The target is ADP-ribosylation/crystallin J1 from Herpetosiphon.

Target sequence: MNNNTPASSQICPICNQPVQPMPRYPRYVCVDCRALAVDQHGRQVEFFNTGFLGTGCAGSYRDDQSDYPSDQCWINGQRCTAREARFGGIVIEVAAHE

Starting antibody Fv, with the heavy chain (HC) and light chain (LC) each numbered sequentially: VH: QVQLVQSGAEVKKPGASVKVSCKASGFTFTDTIIHWVRQAPGQRLEWMGWINPKVGVTIYDAKFQGRVTITRDTSASTAYMELSSLRSEDTAVYYCARRESKEVEPDVWGQGTLVTVSS VL: DIVMTQSPDSLAVSLGERATINCKSSQSLFLSVDQKDSLAWYQQKPGQPPKLLIYWASTRESGVPDRFSGSGSGTDFTLTISSLQAEDVAVYYCKQSELYSTFGGGTKVEIK

Predicted starting complex, target first:
């Protein structure tokens, strides 16, 4: 640890492995867990930006690339929400407890 | 021919574990979801969980969470259901069922495996 | 947890007459992604695995006779056998399907 601010650690809420701290996305899931995302029926889904500068978030089914019209997915039974990340890309976070 | 063939009947003592196999043939195993359902004598059907064999992701009903483990061997096109800490009320016929990933309900069922738990 | 309640528990119907089975869920089964109700009907005869009859509340599975029909939406669903045949003697189950699945308690249909 060699920065000027108090160190914080962050883990993937699915697999508990260390991830790069992102205070804006406190519940984001790691790349490996993101690859396990499924819809409500267990069919694999993925999310991507729709815009030129990494804006927008759209889902598709991995097996046939058809439209998945939802930002909700499940990873190991945990409900997650996908959205565009600030400065581009997609982030998937475990949903806030209801 | 599309089918699921399950392992044979088992007799177990309380506290033991049982592992039932479900071998798929006639379809692409990894394009499906495999469900497990049981039925105690004279009782309703009881859903236990499913596995997506392509990725190994599972979902279990809360009633069985902590005691059930569903796995698969994709090279053998076989799913497995293991139930631990068996009790007499776990005596049931255990079914596997396949659902094509793009469909909503299982359409092919295994023949069932009777598991008897008695002291 | 979604609770599935079937009624009646048993039903006796004369050959050729209409059989009606009801299923009620504790919450709406409408799925916004699919734009359909995730309700299915199964038939089970003694010693056999269940057989799918109806899915998406009203869509008949291939090979199922057209005397079987499903109706309803939201929380209230019905399976109708328009003209009961001898081979229709069985237990019928409704089932909801989302991430988790739940069967109803079953309805035994007999010849009167």
């Amino acid at each position: 640890m060699n920065n000027n601010t108090p160190a914080s650690s962050q883990i993937c809420p699915i697999c508990n492995q260390p991830v790069q701290p992102m205070p804006r996305y406190p519940r984001y899931v790691c790349v490996d867990c993101r690859a396990l995302a499924v819809d409500q029926h267990g069919r694999q889904v993925e999310f991507f930006n729709t815009g030129f500068l990494g804006t927008g978030c759209a889902g598709s089914y991995r097996d046939d690339q058809s439209d998945y019209p939802s930002d909700q997915c499940w990873i190991n039974g945990q409900r997650c929400t996908a959205r565009e990340a600030r400065f581009g890309g997609i982030v998937i976070e475990v949903a806030a407890h209801e | 021919q599309v089918q699921l063939v399950q392992s044979g009947a088992e007799v177990k003592k309380p506290g033991a574990s049982v592992k039932v196999s479900c071998k798929a043939s006639g379809f692409t195993f990894t394009d499906t979801i495999i469900h497990w359902v049981r039925q105690a004598p004279g009782q309703r059907l009881e859903w236990m969980g499913w596995i997506n064999p392509k990725v190994g992701v599972t979902i279990y009903d809360a009633k069985f969470q902590g005691r059930v483990t569903i796995t698969r061997d994709t090279s053998a096109s076989t799913a497995y259901m293991e139930l631990s800490s068996l009790r007499s009320e776990d005596t049931a016929v255990y079914y596997c069922a396949r659902r094509e990933s793009k469909e909503v309900e299982p359409d092919v069922w295994g023949q069932g495996t009777l598991v008897t738990v008695s002291s | 947890d979604i609770v599935m309640t079937q009624s009646p528990d048993s039903l006796a119907v004369s050959l050729g007459e209409r059989a009606t089975i009801n299923c009620k869920s504790s919450q709406s089964l409408f799925l916004s992604v699919d734009q359909k109700d995730s309700l299915a009907w199964y038939q089970q005869k003694p010693g056999q695995p269940p057989k799918l009859l109806i899915y998406w509340a009203s869509t008949r599975e291939s090979g199922v006779p057209d005397r079987f029909s499903g109706s309803g939406s939201g929380t209230d669903f019905t399976l109708t056998i328009s003209s009961l045949q001898a081979e229709d003697v069985a237990v019928y189950y409704c089932k909801q399907s989302e991430l988790y699945s739940t069967f109803g308690g079953g309805t035994k249909v007999e010849i009167k």

All structures and binding effects described here come from computation rather than experiment.

The first step is HC V57Y/S101M. V57, in CDR-H2, rests against target L36, while S101, in CDR-H3, only grazes target R43 and D63. Predicted binding is essentially unchanged, so the starting Fv remains the working design. Y57 reaches target V38 and N76, hydrogen bonding to the N76 backbone, and M101 lies against target R43. Lost packing at target L36, G42 and D64 may cancel these gains.

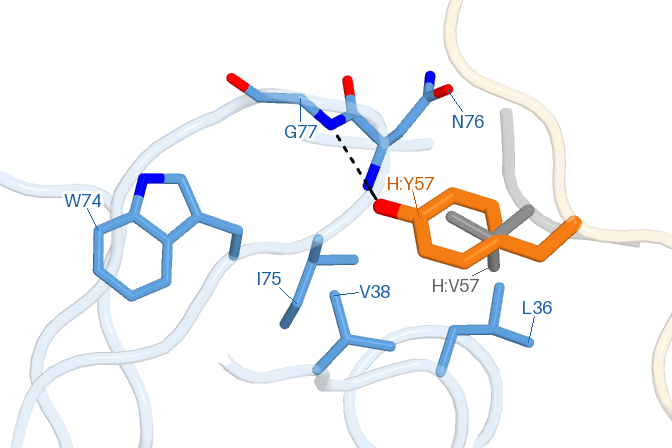
HC V57Y near target L36, V38 and N76, with the old side chain gray, the new one orange and target residues blue. Each close-up shows one of several predicted models, with close polar atoms joined by dashes; the text counts only contacts that most of the models share.

Next comes LC D34H/L99P. D34, in CDR-L1, hydrogen bonds to target H41. L99, in CDR-L3, contacts target Q40 and W74 and makes a main-chain hydrogen bond with Q40. The pair is computed to be unfavorable. H34 only brushes target H41 and Y61. P99 still meets Q40, but it gives up W74 and has no amide hydrogen to donate, which could explain the decline.

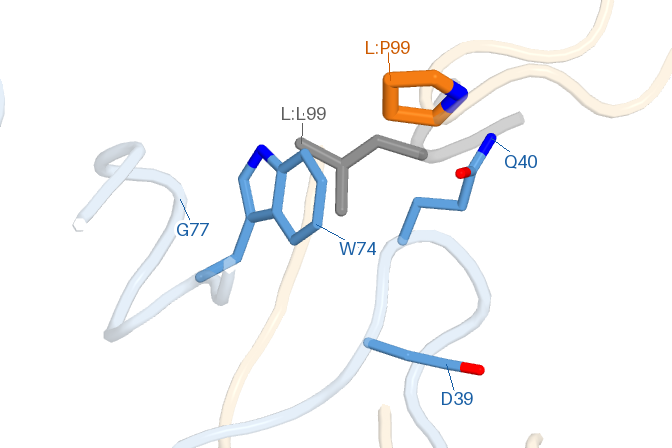
LC L99P with target Q40 and W74.

Step three combines HC S101R with LC D34S/L99I, revisiting the serine near target R43 and D63, the aspartate bonded to target H41 and the leucine against target Q40 and W74. Predicted affinity is lower. R101 forms a salt bridge with D63, and LC S97 and E98 gain backbone hydrogen bonds. However, S34 has no stable partner, and I99 keeps the packing without the main-chain bond. Those losses may outweigh the gains.

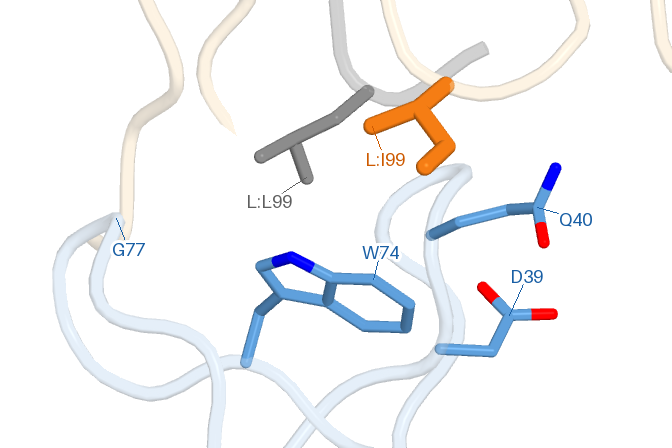
LC L99I beside target Q40 and W74.

In step four, HC S101T and LC D34H again replace the serine skirting target R43 and D63 and the aspartate bonded to target H41. This variant is predicted to bind more tightly and becomes the working design. Both new side chains touch the target only lightly, so the benefit is probably indirect. HC W50 now meets H41, and the LC S97 and E98 backbones bond to target H41 and Q40, although LC L99 loses its main-chain bond. D34H is evidently tolerable, which casts suspicion on L99P in step two.

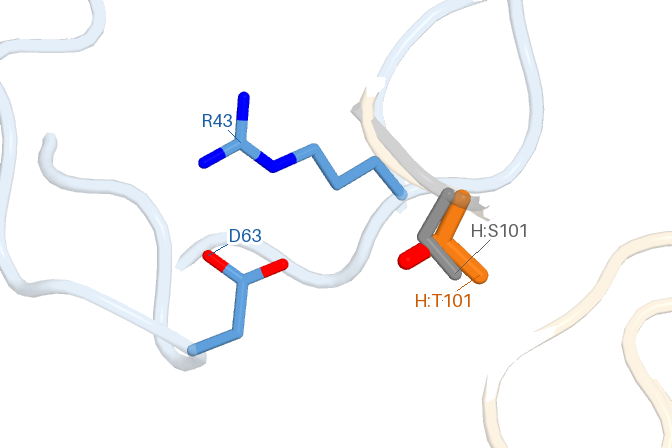
HC S101T near target R43 and D63.

Step five makes HC N52M/K102Y and LC L31T. N52 hydrogen bonds to the backbone of target G42, and L31 leans on target Q40. K102 forms a salt bridge with target D64 while lying against the like-charged R43. Predicted binding is sharply reduced. The complex cannot be modelled reliably, so there are no new contacts to interpret. Removing a hydrogen bond and a salt bridge together is a plausible cause.

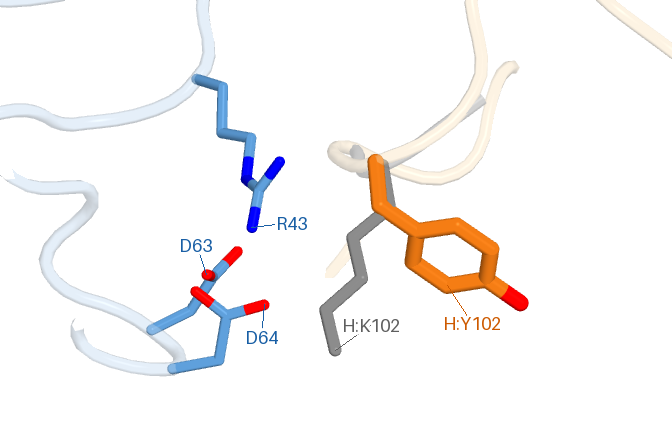
HC K102Y, overlaid on the earlier design's pose, with target R43, D63 and D64.

The sixth step pairs HC R99Q with LC L31E/E98D. R99 lies against target H41 and bonds to its backbone, L31 contacts target Q40, and the E98 backbone bonds to both Q40 and H41. The combination is expected to enhance affinity, and all three substitutions enter the working design. Q99 preserves the bond to H41 with a smaller, neutral side chain. E31 meets both target residues and hydrogen bonds to H41. D98 recedes, while LC L99 recovers its main-chain bond. A carboxylate suits this polar patch, though its contribution is not isolated.

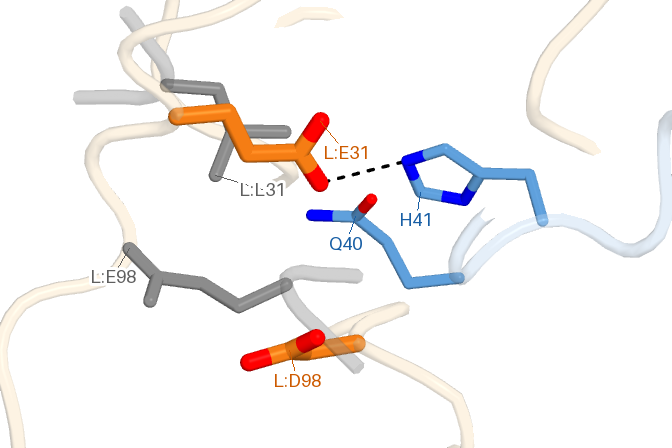
LC L31E/E98D around target Q40 and H41.

Step seven is LC H34Q/D98Y. H34 sits loosely by target D39, H41 and Y61, and D98 just reaches target Q40. The result is predicted to bind more weakly. Q34 hydrogen bonds to Y61 and the Y98 backbone to Q40, but LC S97 loses its bond to H41 and LC L99 loses its hold on Q40. The new contacts seem to come at the expense of the CDR-L3 fit.

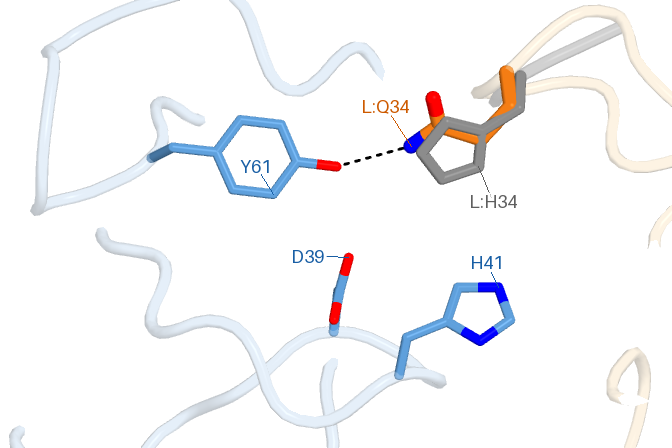
LC H34Q among target D39, H41 and Y61.

HC I59V and LC D98G follow, shortening residues that make only glancing contact with target G77 and Q40, respectively. Predicted affinity stays about level, and neither is retained. Both replacements remain marginal, suggesting that the original side chains contribute little. Lost contacts from LC E31 and L99 to Q40 carry no evident net cost.

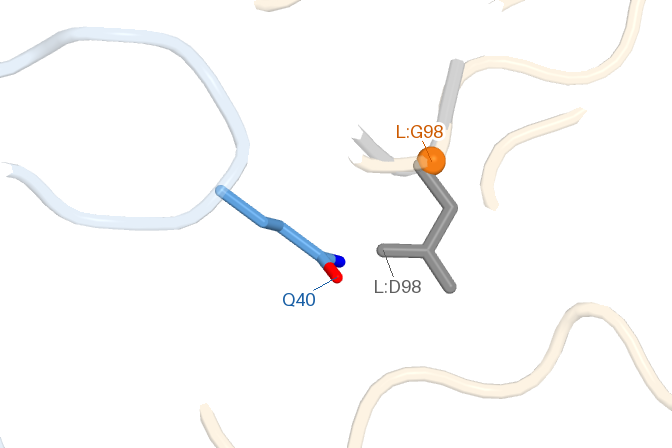
LC D98G next to target Q40.

Step nine introduces HC W50Y and LC S97N. W50 covers target G42, and the S97 backbone bonds to target H41. These substitutions are expected to reduce affinity. N97 keeps the backbone bond, and Y50 still covers G42 and even hydrogen bonds to it, so the contacts offer no clear explanation. The broader indole may simply fit better over a glycine.

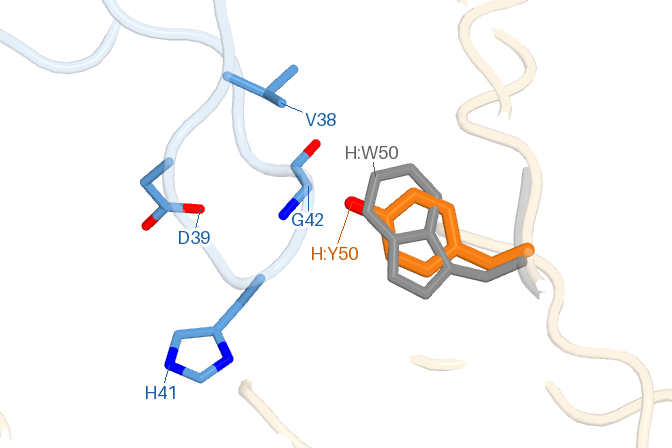
HC W50Y with target H41 and G42.

Step ten takes LC S97N, at that same backbone contact with target H41, together with HC K54R, whose lysine skims target Q44. No appreciable change in binding is predicted, and the working design stands. R54 stays peripheral, while N97 lies against H41 and hydrogen bonds to it. With the asparagine apparently tolerated, W50Y is the likelier liability in step nine.

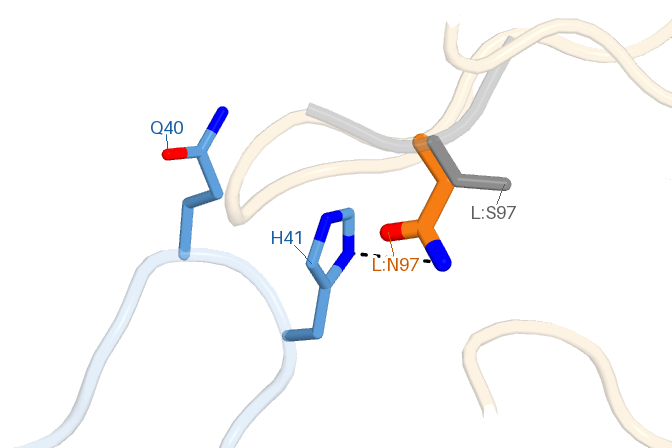
LC S97N beside target Q40 and H41.

In step eleven the substitutions are HC T101D and LC E31Y. T101 lightly touches target R43 and D63, while E31 contacts target Q40 and hydrogen bonds to H41. Predicted affinity is much lower. D101 puts a negative charge close to D63. Y31 keeps the packing and bonds to target D39, but loses the bond to H41. Repulsion probably compounds that loss.

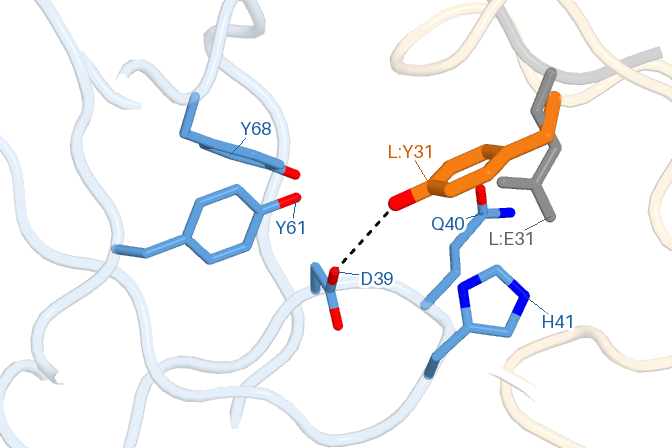
LC E31Y with target D39, Q40 and H41.

Step twelve couples LC E31Y, again replacing the glutamate bonded to target H41, with HC E103R, at a position with no lasting target contact. This too is computed to be unfavorable, though less severely. R103 finds no partner, and Y31 rests against target Q40 and H41 without hydrogen bonding. Both tyrosine variants thus point to the glutamate's value, and their difference hints at an additional penalty from HC T101D.

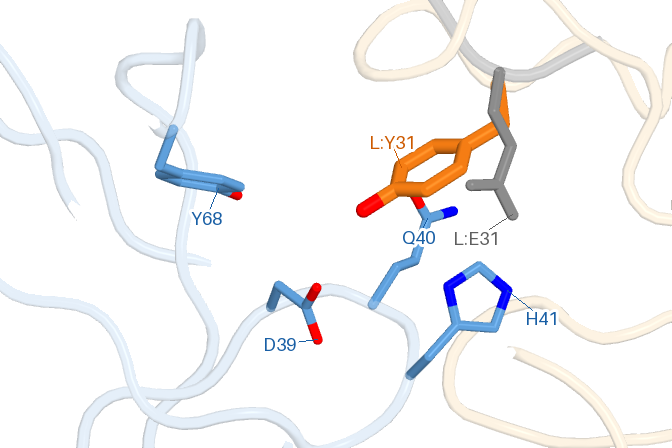
LC E31Y against target Q40 and H41.

Step thirteen brings HC K102Y and LC S38Q/D98T. K102 holds the salt bridge to target D64, while S38 and D98 lie at the fringes of target H41 and Q40. The variant is predicted to bind far more weakly. Y102 contacts target R43 and D63 but cannot replace the salt bridge. Q38 presses against H41 and the T98 backbone bonds to Q40, while LC S97 and L99 lose their backbone bonds. K102Y also featured in the steep decline of step five, making it the leading suspect.

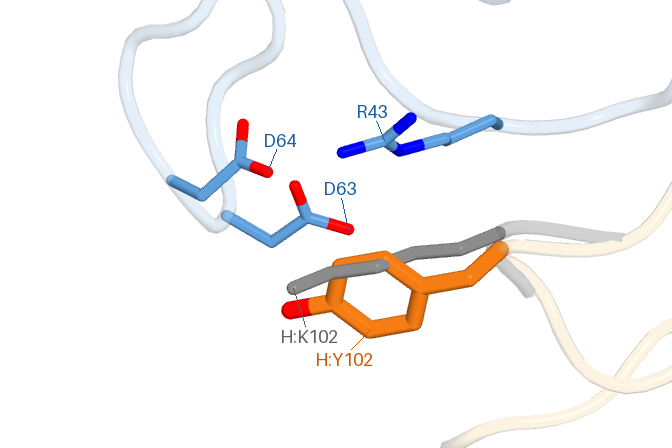
HC K102Y near target R43, D63 and D64.

For step fourteen, HC V55I is joined by LC Y100T. V55 nestles against target L36 and Q44, and Y100 makes slight contact with target G77. Predicted binding is improved, and both are carried into the working design. I55 keeps the same partners, perhaps filling the space more fully. T100 has no persistent contact, and LC L99 now meets G77, giving up its packing against target Q40. LC S97 loses its bond to target H41. Either substitution could account for the gain.

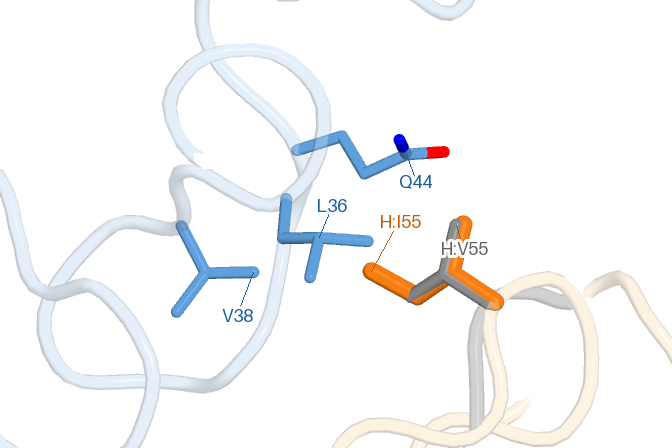
HC V55I with target L36, V38 and Q44.

Step fifteen is LC V33A/L99R. V33 contacts target Y68 and P69, while L99 contacts target W74 and G77 and bonds to the Q40 backbone. Predicted binding is reduced. A33 no longer reaches P69, and R99 keeps W74 and the backbone bond but loses G77. LC E31 also drops a hydrogen bond to Q40. New bonds from LC H34 and S97 apparently fail to compensate for these losses and the poorer nonpolar fit.

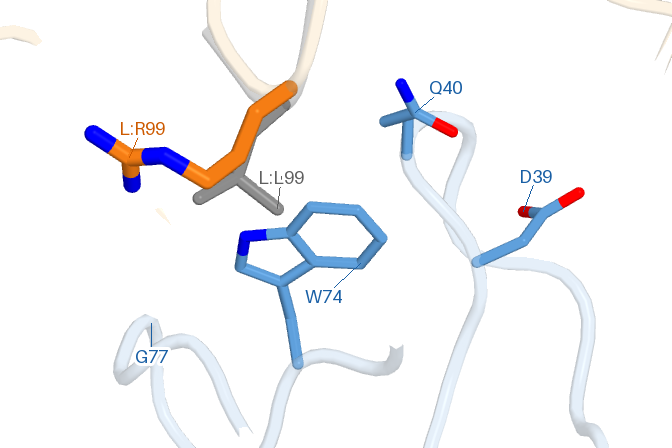
LC L99R with target Q40, W74 and G77.

The best design overall is that of step fourteen, carrying HC V55I/R99Q/S101T and LC L31E/D34H/E98D/Y100T. Its interface is modelled with confidence, and its predicted affinity is much higher than that of the starting Fv.

Final sequence: VH: QVQLVQSGAEVKKPGASVKVSCKASGFTFTDTIIHWVRQAPGQRLEWMGWINPKIGVTIYDAKFQGRVTITRDTSASTAYMELSSLRSEDTAVYYCARQETKEVEPDVWGQGTLVTVSS VL: DIVMTQSPDSLAVSLGERATINCKSSQSLFESVHQKDSLAWYQQKPGQPPKLLIYWASTRESGVPDRFSGSGSGTDFTLTISSLQAEDVAVYYCKQSDLTSTFGGGTKVEIK

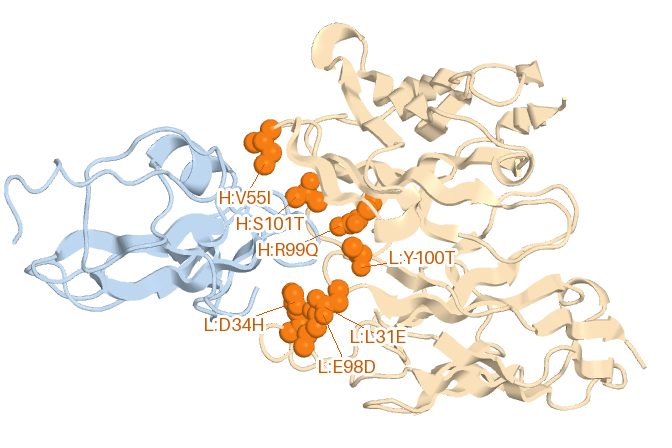
The final complex, with the target pale blue, the binder pale orange and side chains that differ from the start as orange spheres.

The predictions favor a binder that surrounds the target loop from Q40 to Q44, although each preference is inferred from combined substitutions. Target Q40 and H41 call for polar partners: a carboxylate at LC 31, an amide at HC 99 and the main chain of CDR-L3. Target G42 suits cover from HC I33 and W50, with HC N52 bonding to its backbone. Target D64 favors the positive charge of HC K102, despite nearby R43, and a small neutral residue serves at HC 101.

Around this center, the predictions favor aliphatic side chains: HC I55 and V57 against target L36, LC V33 against target Y68 and P69, and LC L99 against target W74 and G77. HC 54 and 59 appear to tolerate conservative changes. They disfavor tyrosine at HC 50, HC 102 or LC 31, an acid at HC 101 facing target D63, and replacing LC L99. An extra hydrogen bond or salt bridge is not by itself a reason to expect tighter binding, especially when it displaces existing contacts.